# Designing a minibinder for a dinitrogenase iron-molybdenum cofactor biosynthesis domain

The target is a bacterial dinitrogenase iron-molybdenum cofactor biosynthesis domain-containing protein.

Target sequence: MRLAIARTGNEAAQHFGHCDNFVIFDIEDNKVINQSVLQNPGHAPGVLPPFLHQQGVHVVIAGGMGQRARDLFAENNIQTITGLTGTMDQIVSAYLSNTLQATNETCAHEGHEHEHDCQHDHN

Starting binder sequence: SEEYERFLEAIKQYTDEELEFLAMLFMKELKNEDLSEEERRFIIFRIRQIIRVLKERERRRLSQ

Nothing here is measured in a laboratory: every structure and every outcome is a computed prediction.

## The charged rim

Would one anticipate that swapping E29->H in the binder weakens binding relative to the starting design?

Prediction: Yes, weaker binding is anticipated. E29, on the binder's second helix, forms a salt bridge with target R68. Histidine instead rests against target P45 and hydrogen-bonds to its backbone. Binder Y14 gains contact with target L38, while binder F26 leaves target A44. The new contacts apparently do not repay the losses, and the starting sequence remains the working design.

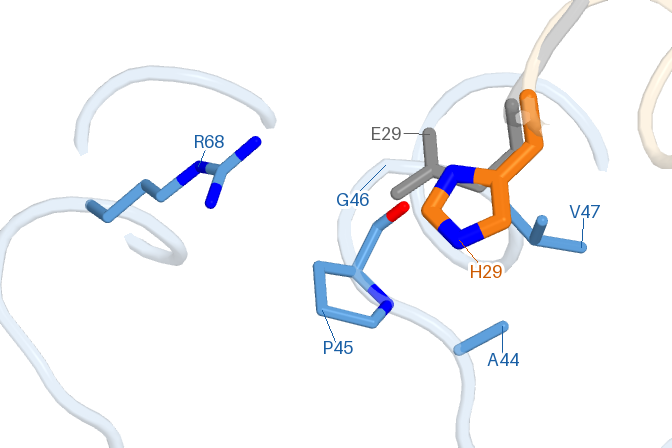
E29->H near target P45 and R68, with the old side chain gray, the new one orange and target residues blue. Here and below, any dashes link polar atoms that lie close in one sampled model; the text follows the consensus of the predictions, so the two can differ.

Could you check whether R6->K, on the binder's first helix, gives the target a stronger predicted partner than the working design?

Prediction: Yes, a stronger partner. Arginine forms a salt bridge with target D20, whereas lysine, though still positive, only grazes it in this model. The contacts do not explain the gain. K6 joins the working design.

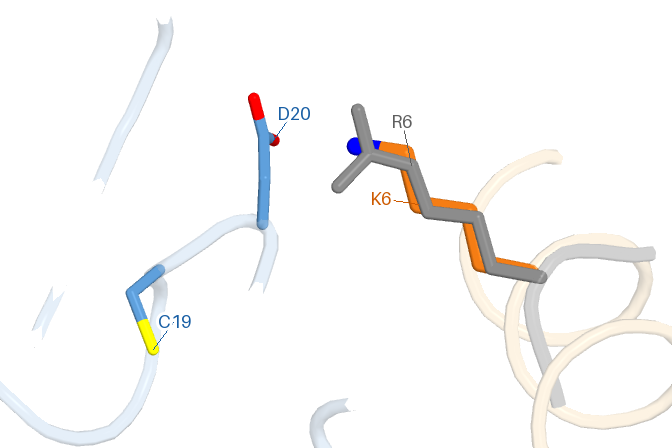
R6->K beside target C19 and D20.

## The surface around target P41 and F51

Does L22->F, on the binder's second helix, enhance predicted binding?

Prediction: No, it reduces binding sharply. Leucine nestles against target P41 and F51, a nonpolar pair well suited to it. With phenylalanine, the binder has no reliable placement on the target. The larger, rigid ring may simply not fit, and the swap is dropped.

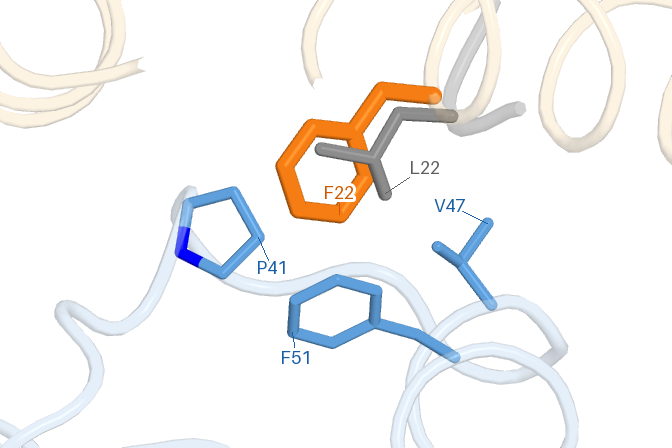
L22->F among target P41, V47 and F51.

Would one expect the binder with both E18->Q and R46->E to bind less well than the working design?

Prediction: Yes, weaker binding is expected. On the second helix, Q18 keeps glutamate's hydrogen bond to target Q55 and adds contact with target F51. On the third helix, R46 hydrogen-bonds to the target backbone at P41, G42 and H43, which E46 hardly reaches. Binder E3 picks up contact with target H43.

Arginine can donate hydrogen bonds to backbone carbonyls and glutamate cannot, making R46->E the likelier cause, though this round cannot separate the swaps. The pair is not kept.

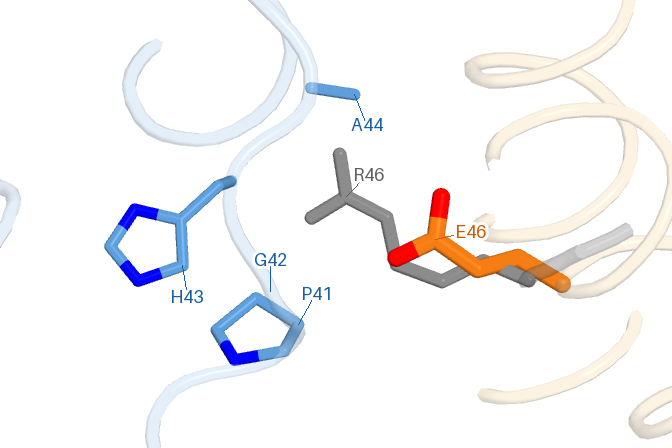
R46->E beside target P41, G42, H43 and A44.

Do F21->H and L25->R, both on the binder's second helix, give the target a stronger predicted partner?

Prediction: No, a far weaker one. F21 lies against target F51 and Q54, and L25 covers target V47, P50 and F51. After the swaps, no dependable bound arrangement emerges. Putting polar and charged groups over this greasy patch is probably costly, but either swap could be responsible. Both are discarded.

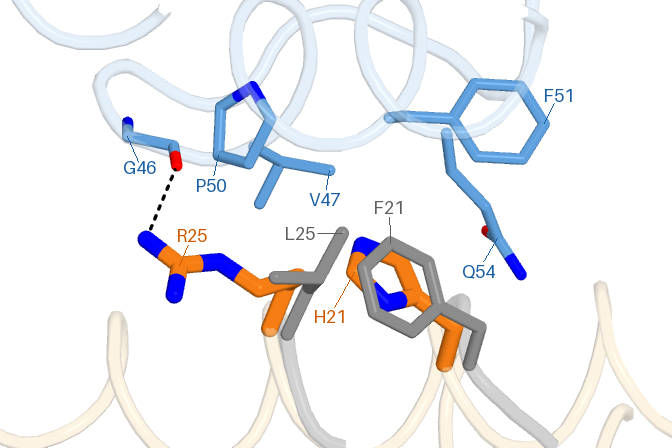
L25->R and F21->H facing target V47, P50, F51 and Q54.

Does Y14->N, in the loop after the binder's first helix, improve modelled binding?

Prediction: No, it greatly reduces binding. Tyrosine spans target L38, Q39, P41 and F51 and hydrogen-bonds to the Q39 backbone. The much shorter asparagine only brushes F51. Binder R46 also loses its bond to the target's P41 backbone, while settling against G42. Tyrosine seems to suit this spot by combining a broad ring with a hydroxyl, and it stays.

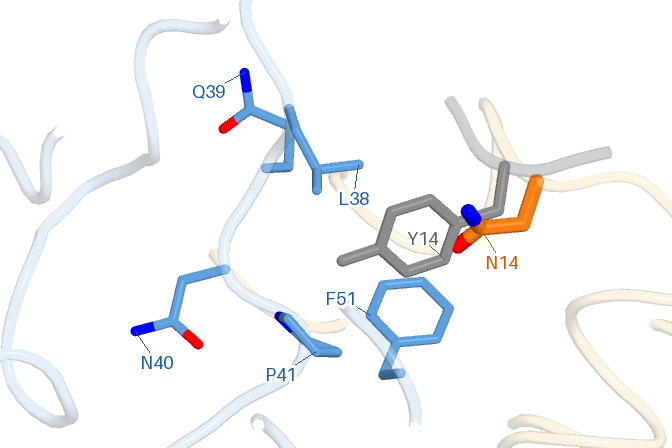
Y14->N near target L38, Q39, P41 and F51.

Would one anticipate poorer binding from the binder with L25->I?

Prediction: Yes, much poorer. Isoleucine still meets target V47 and P50 but misses F51. Elsewhere, binder F21, I43 and R46 gain contact with target P50, A44 and G42 respectively, and R46 loses its bond to the P41 backbone. Isoleucine is the same size as leucine but branches nearer the backbone, so shape appears to matter here. The working design keeps leucine.

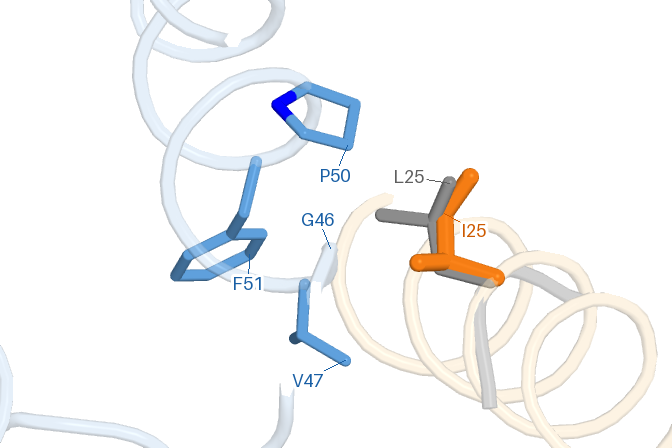
L25->I against target V47, P50 and F51.

Could you check whether the binder swap E18->Q, on its own, makes a stronger predicted partner?

Prediction: Yes, a stronger one. Both side chains hydrogen-bond to target Q55, and glutamine also lies snugly against it. A neutral amide may sit more comfortably than a charge beside this uncharged part of the target. Q18 is carried forward, and the result points to R46->E as the cause of the earlier pair's decline.

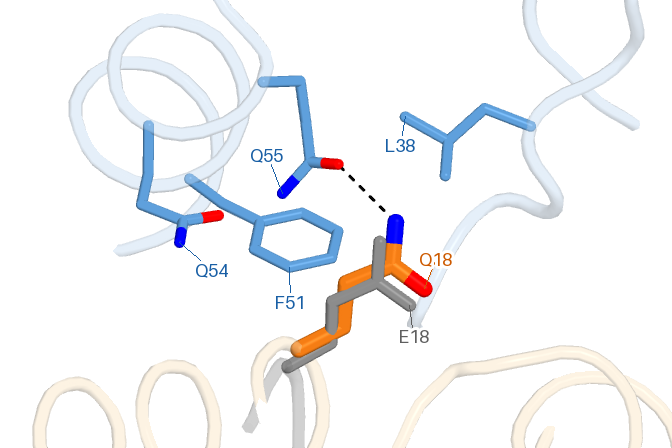
E18->Q near target F51, Q54 and Q55.

## Target R68, the Q39 strand and the V47 helix

Does N32->R, in the loop after the binder's second helix, enhance predicted binding?

Prediction: No, it reduces binding. Asparagine scarcely meets target R68, while arginine presses against it and brings two positive charges together. Binder R46 also loses its bond to the target's P41 backbone. Repulsion is a plausible cause, and the swap is set aside.

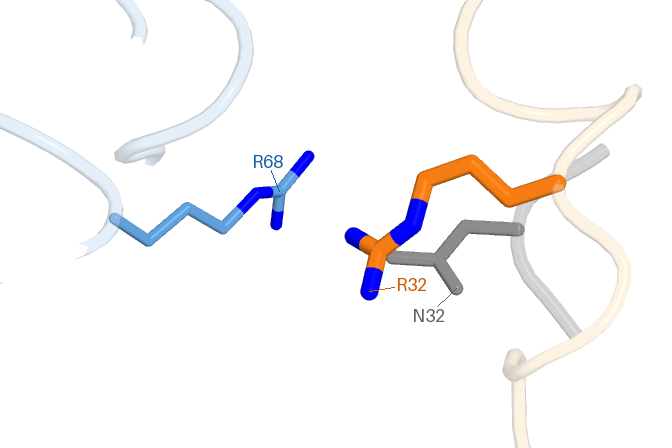
N32->R beside target R68.

Would one expect the binder swaps Q13->M and L25->Y together to bind less well than the working design?

Prediction: Yes, weaker binding is expected. On the first helix, methionine keeps glutamine's contact with target Q39 but loses its hydrogen bond. Y25 touches target V47 and P50 and bonds to the G46 backbone, yet gives up F51.

The interface shifts more widely, too. Binder A10, L22 and E29 lose contact with target Q39, P41 and V47 respectively, while binder E3 bonds to target H43 and binder F21 reaches target P50. The loss of F51 echoes the isoleucine round, but neither swap can be blamed alone, and neither is kept.

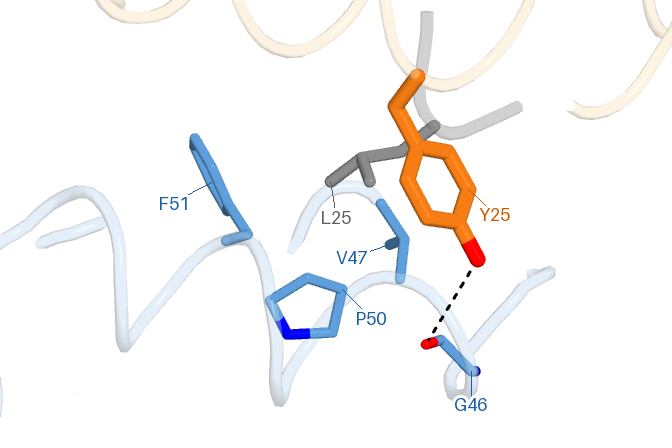
L25->Y near target G46, V47, P50 and F51.

Do E3->H and F7->Y, on the binder's first helix, give the target a stronger predicted partner?

Prediction: No, a much weaker one. Neither residue at position 3 touches the target consistently, and tyrosine rests on target P41 just as phenylalanine does. Farther off, binder E29 leaves target V47 and binder R46 loses its bond to the P41 backbone. The local contacts do not explain so large a drop, and both swaps are dropped.

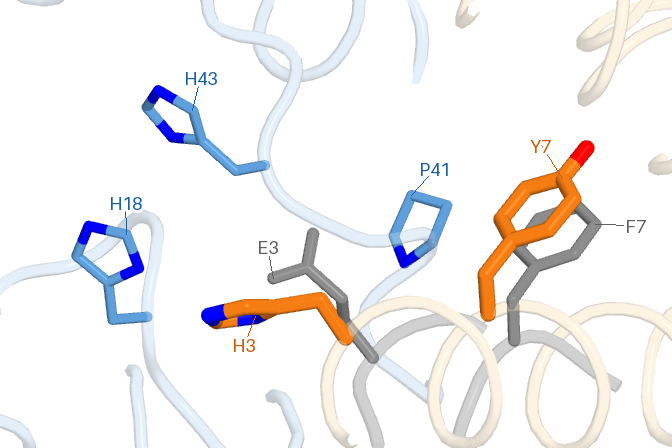
F7->Y and E3->H near target H18, P41 and H43.

Does A10->M, also on the binder's first helix, strengthen modelled binding?

Prediction: No, it weakens binding greatly. Alanine and methionine both touch target Q39, but with methionine, binder Y14 loses contact with target P41. The longer side chain may crowd a tight spot and unseat the tyrosine. Alanine stays.

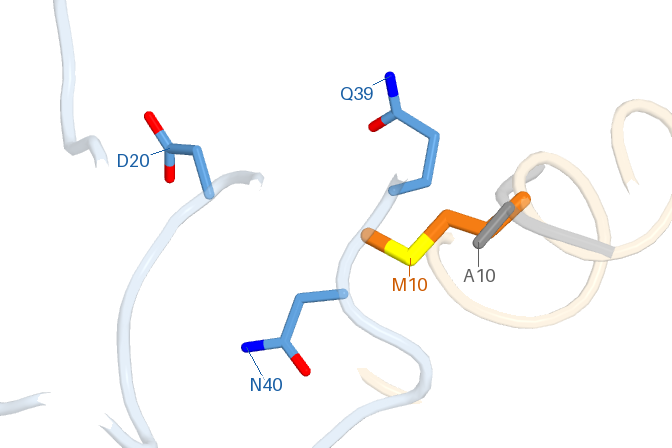
A10->M near target D20, Q39 and N40.

Would one anticipate weaker binding after the binder swap L25->V?

Prediction: Yes, far weaker. Valine, like isoleucine, keeps target V47 and P50 but falls short of F51. With the same loss in both single swaps, reaching F51 looks like an important part of leucine's job. The working design is unchanged.

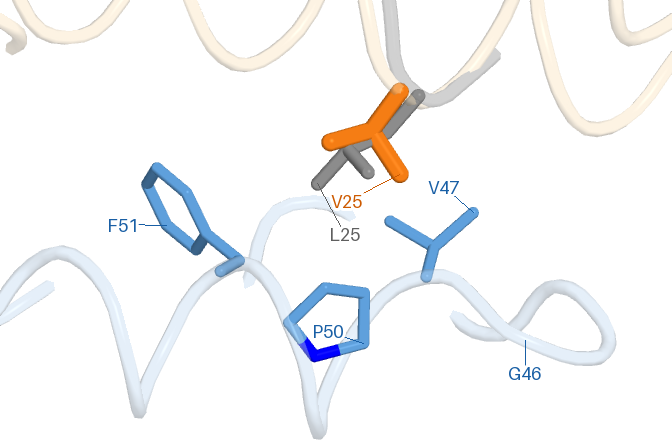
L25->V against target V47, P50 and F51.

Could you check whether the binder swaps Q13->E and V53->A make a stronger predicted partner?

Prediction: Yes, a stronger partner. E13 still lies against target Q39, though without glutamine's hydrogen bond. Position 53, on the third helix, has no lasting target contact as either valine or alanine. The contacts offer no explanation, and the credit cannot be divided between the swaps. Both enter the working design.

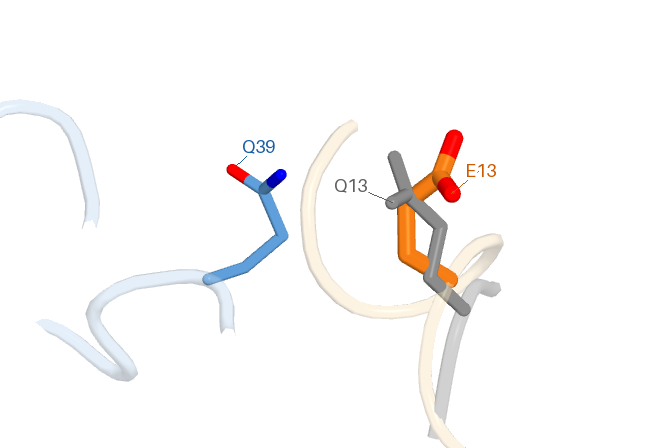
Q13->E beside target Q39.

Do L22->I and L25->W, on the binder's second helix, enhance predicted binding?

Prediction: No, they reduce it severely. I22 preserves leucine's contacts with target P41 and F51, while W25 keeps V47 and P50 but loses F51. Binder Y14 leaves target L38, and binder E29 loses both its contact with target V47 and a hydrogen bond to the G46 backbone. Binder F21 gains target P50. The bulky tryptophan may displace its neighbors, although isoleucine could share the blame. Both leucines remain.

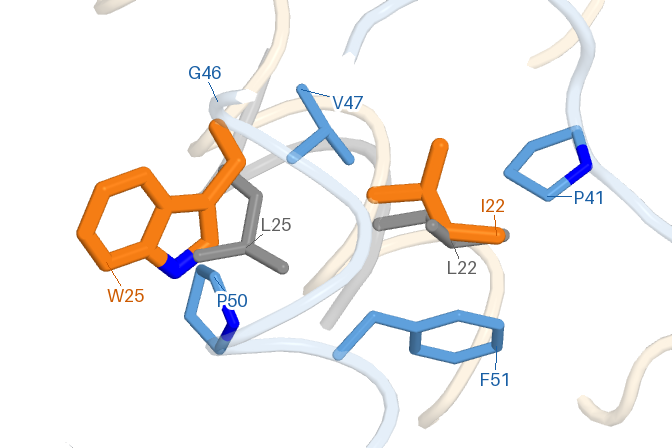
L25->W and L22->I near target P41, V47, P50 and F51.

## The edges by target D20, Q54 and P45

Would one expect the binder to bind less well if K6->R restores its original arginine?

Prediction: No, comparable binding is expected. This time lysine makes the salt bridge with target D20 and arginine only skims it, the reverse of the earlier comparison. The bridge therefore seems a poor guide to the outcome, and lysine's advantage does not reappear in this background. K6 stays.

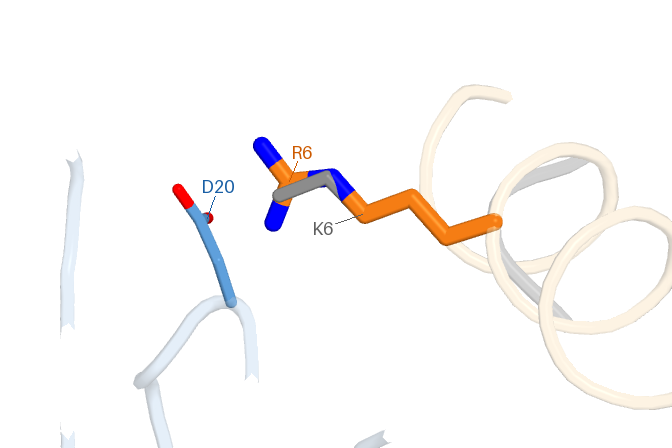
K6->R beside target D20.

Does the binder swap F21->L give the target a stronger predicted partner?

Prediction: No, a roughly equivalent one. Leucine touches target F51 and Q54 as phenylalanine does, although binder Y14 loses contact with target L38. An aromatic ring appears unnecessary here. With no gain, the working design keeps F21.

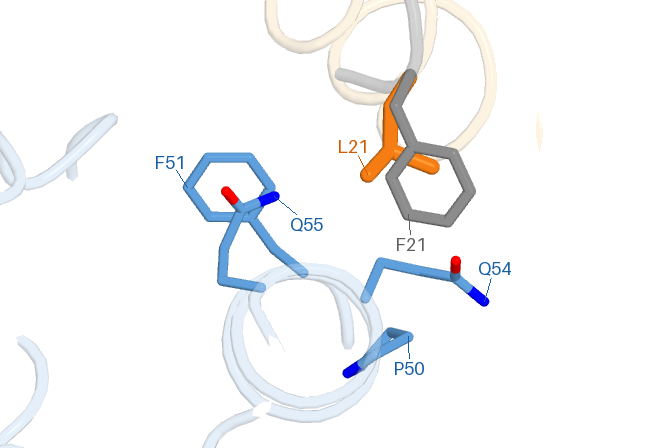
F21->L near target P50, F51, Q54 and Q55.

Does the binder swap F21->T enhance modelled binding?

Prediction: No, binding is essentially unaltered. Threonine gives up target F51 but stays against Q54 and adds a hydrogen bond to it, which may compensate. This tolerance suggests that L25->R did more of the damage when paired with F21->H, though histidine is never tried alone. F21 again stays.

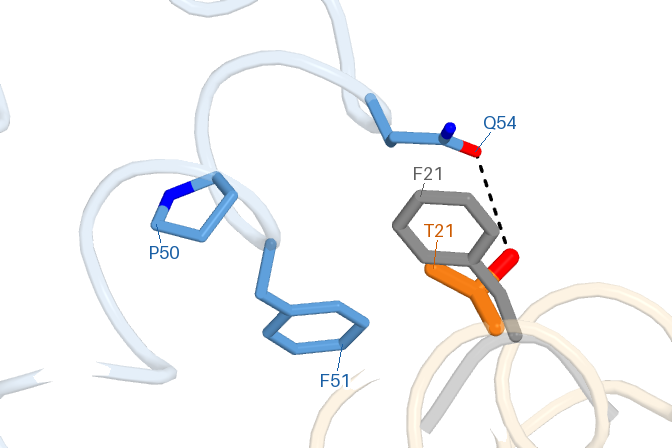
F21->T near target P50, F51 and Q54.

Would one anticipate weaker binding with E39->G, on the binder's third helix?

Prediction: No, comparable binding is anticipated. The glutamate only brushes target H43 and P45, and glycine makes no persistent contact, so there seems to be little to lose. The swap is not adopted.

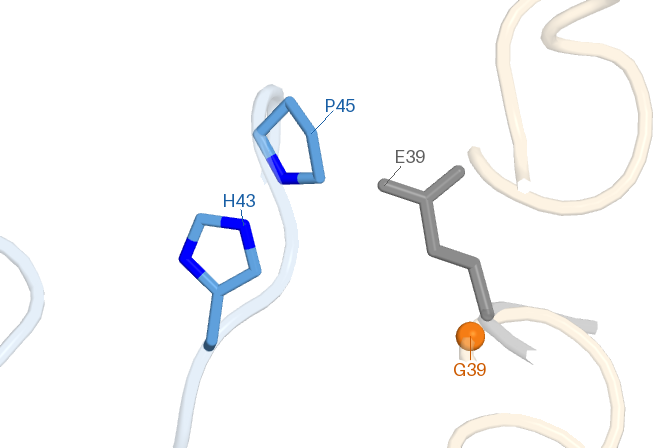
E39->G near target H43 and P45.

## What the target wants from a binder

The best design overall carries R6->K, Q13->E, E18->Q and V53->A. It is predicted to bind far better than the starting design, and its interface is modelled with confidence.

Final binder sequence: SEEYEKFLEAIKEYTDEQLEFLAMLFMKELKNEDLSEEERRFIIFRIRQIIRALKERERRRLSQ

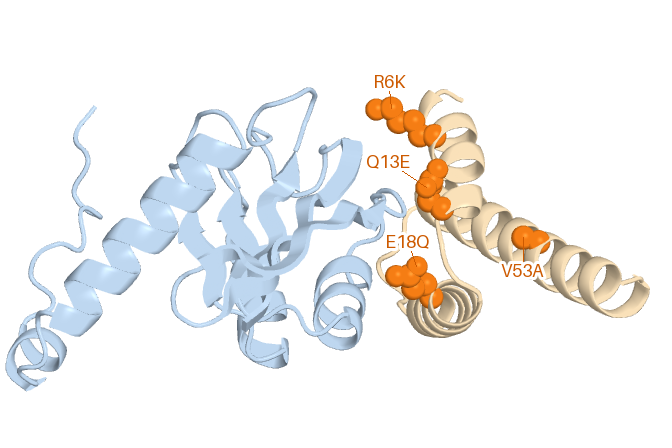
The final complex, with the target pale blue, the binder pale orange and the side chains that differ from the start as orange spheres.

The predictions favor a closely fitted nonpolar core over target P41, V47, P50 and F51. Binder Y14 links that surface to the Q39 backbone, L22 sits between P41 and F51, and L25 reaches across V47, P50 and F51. Leucine is the preferred shape at 25, where every replacement with a reliable model loses F51. Binder F7 and F26 extend the cover over P41, A44 and V47, while position 10 favors a small residue against Q39.

Around the core, the predictions favor arginine at binder position 46 for the target's P41 to H43 backbone, and neutral glutamine at 18 for target Q55. Glutamate does better than histidine at 29, although its partners shift from target R68 at the start to G46 and V47 at the end. There is more freedom at binder position 21, which accepts phenylalanine, leucine or threonine, and at 6 and 39. E13 and A53 are supported only as a pair.

The predictions argue against extra bulk at binder positions 10 and 22, a short side chain at 14, early-branching side chains at 25, an acid at 46, and a positive charge at 32 facing target R68.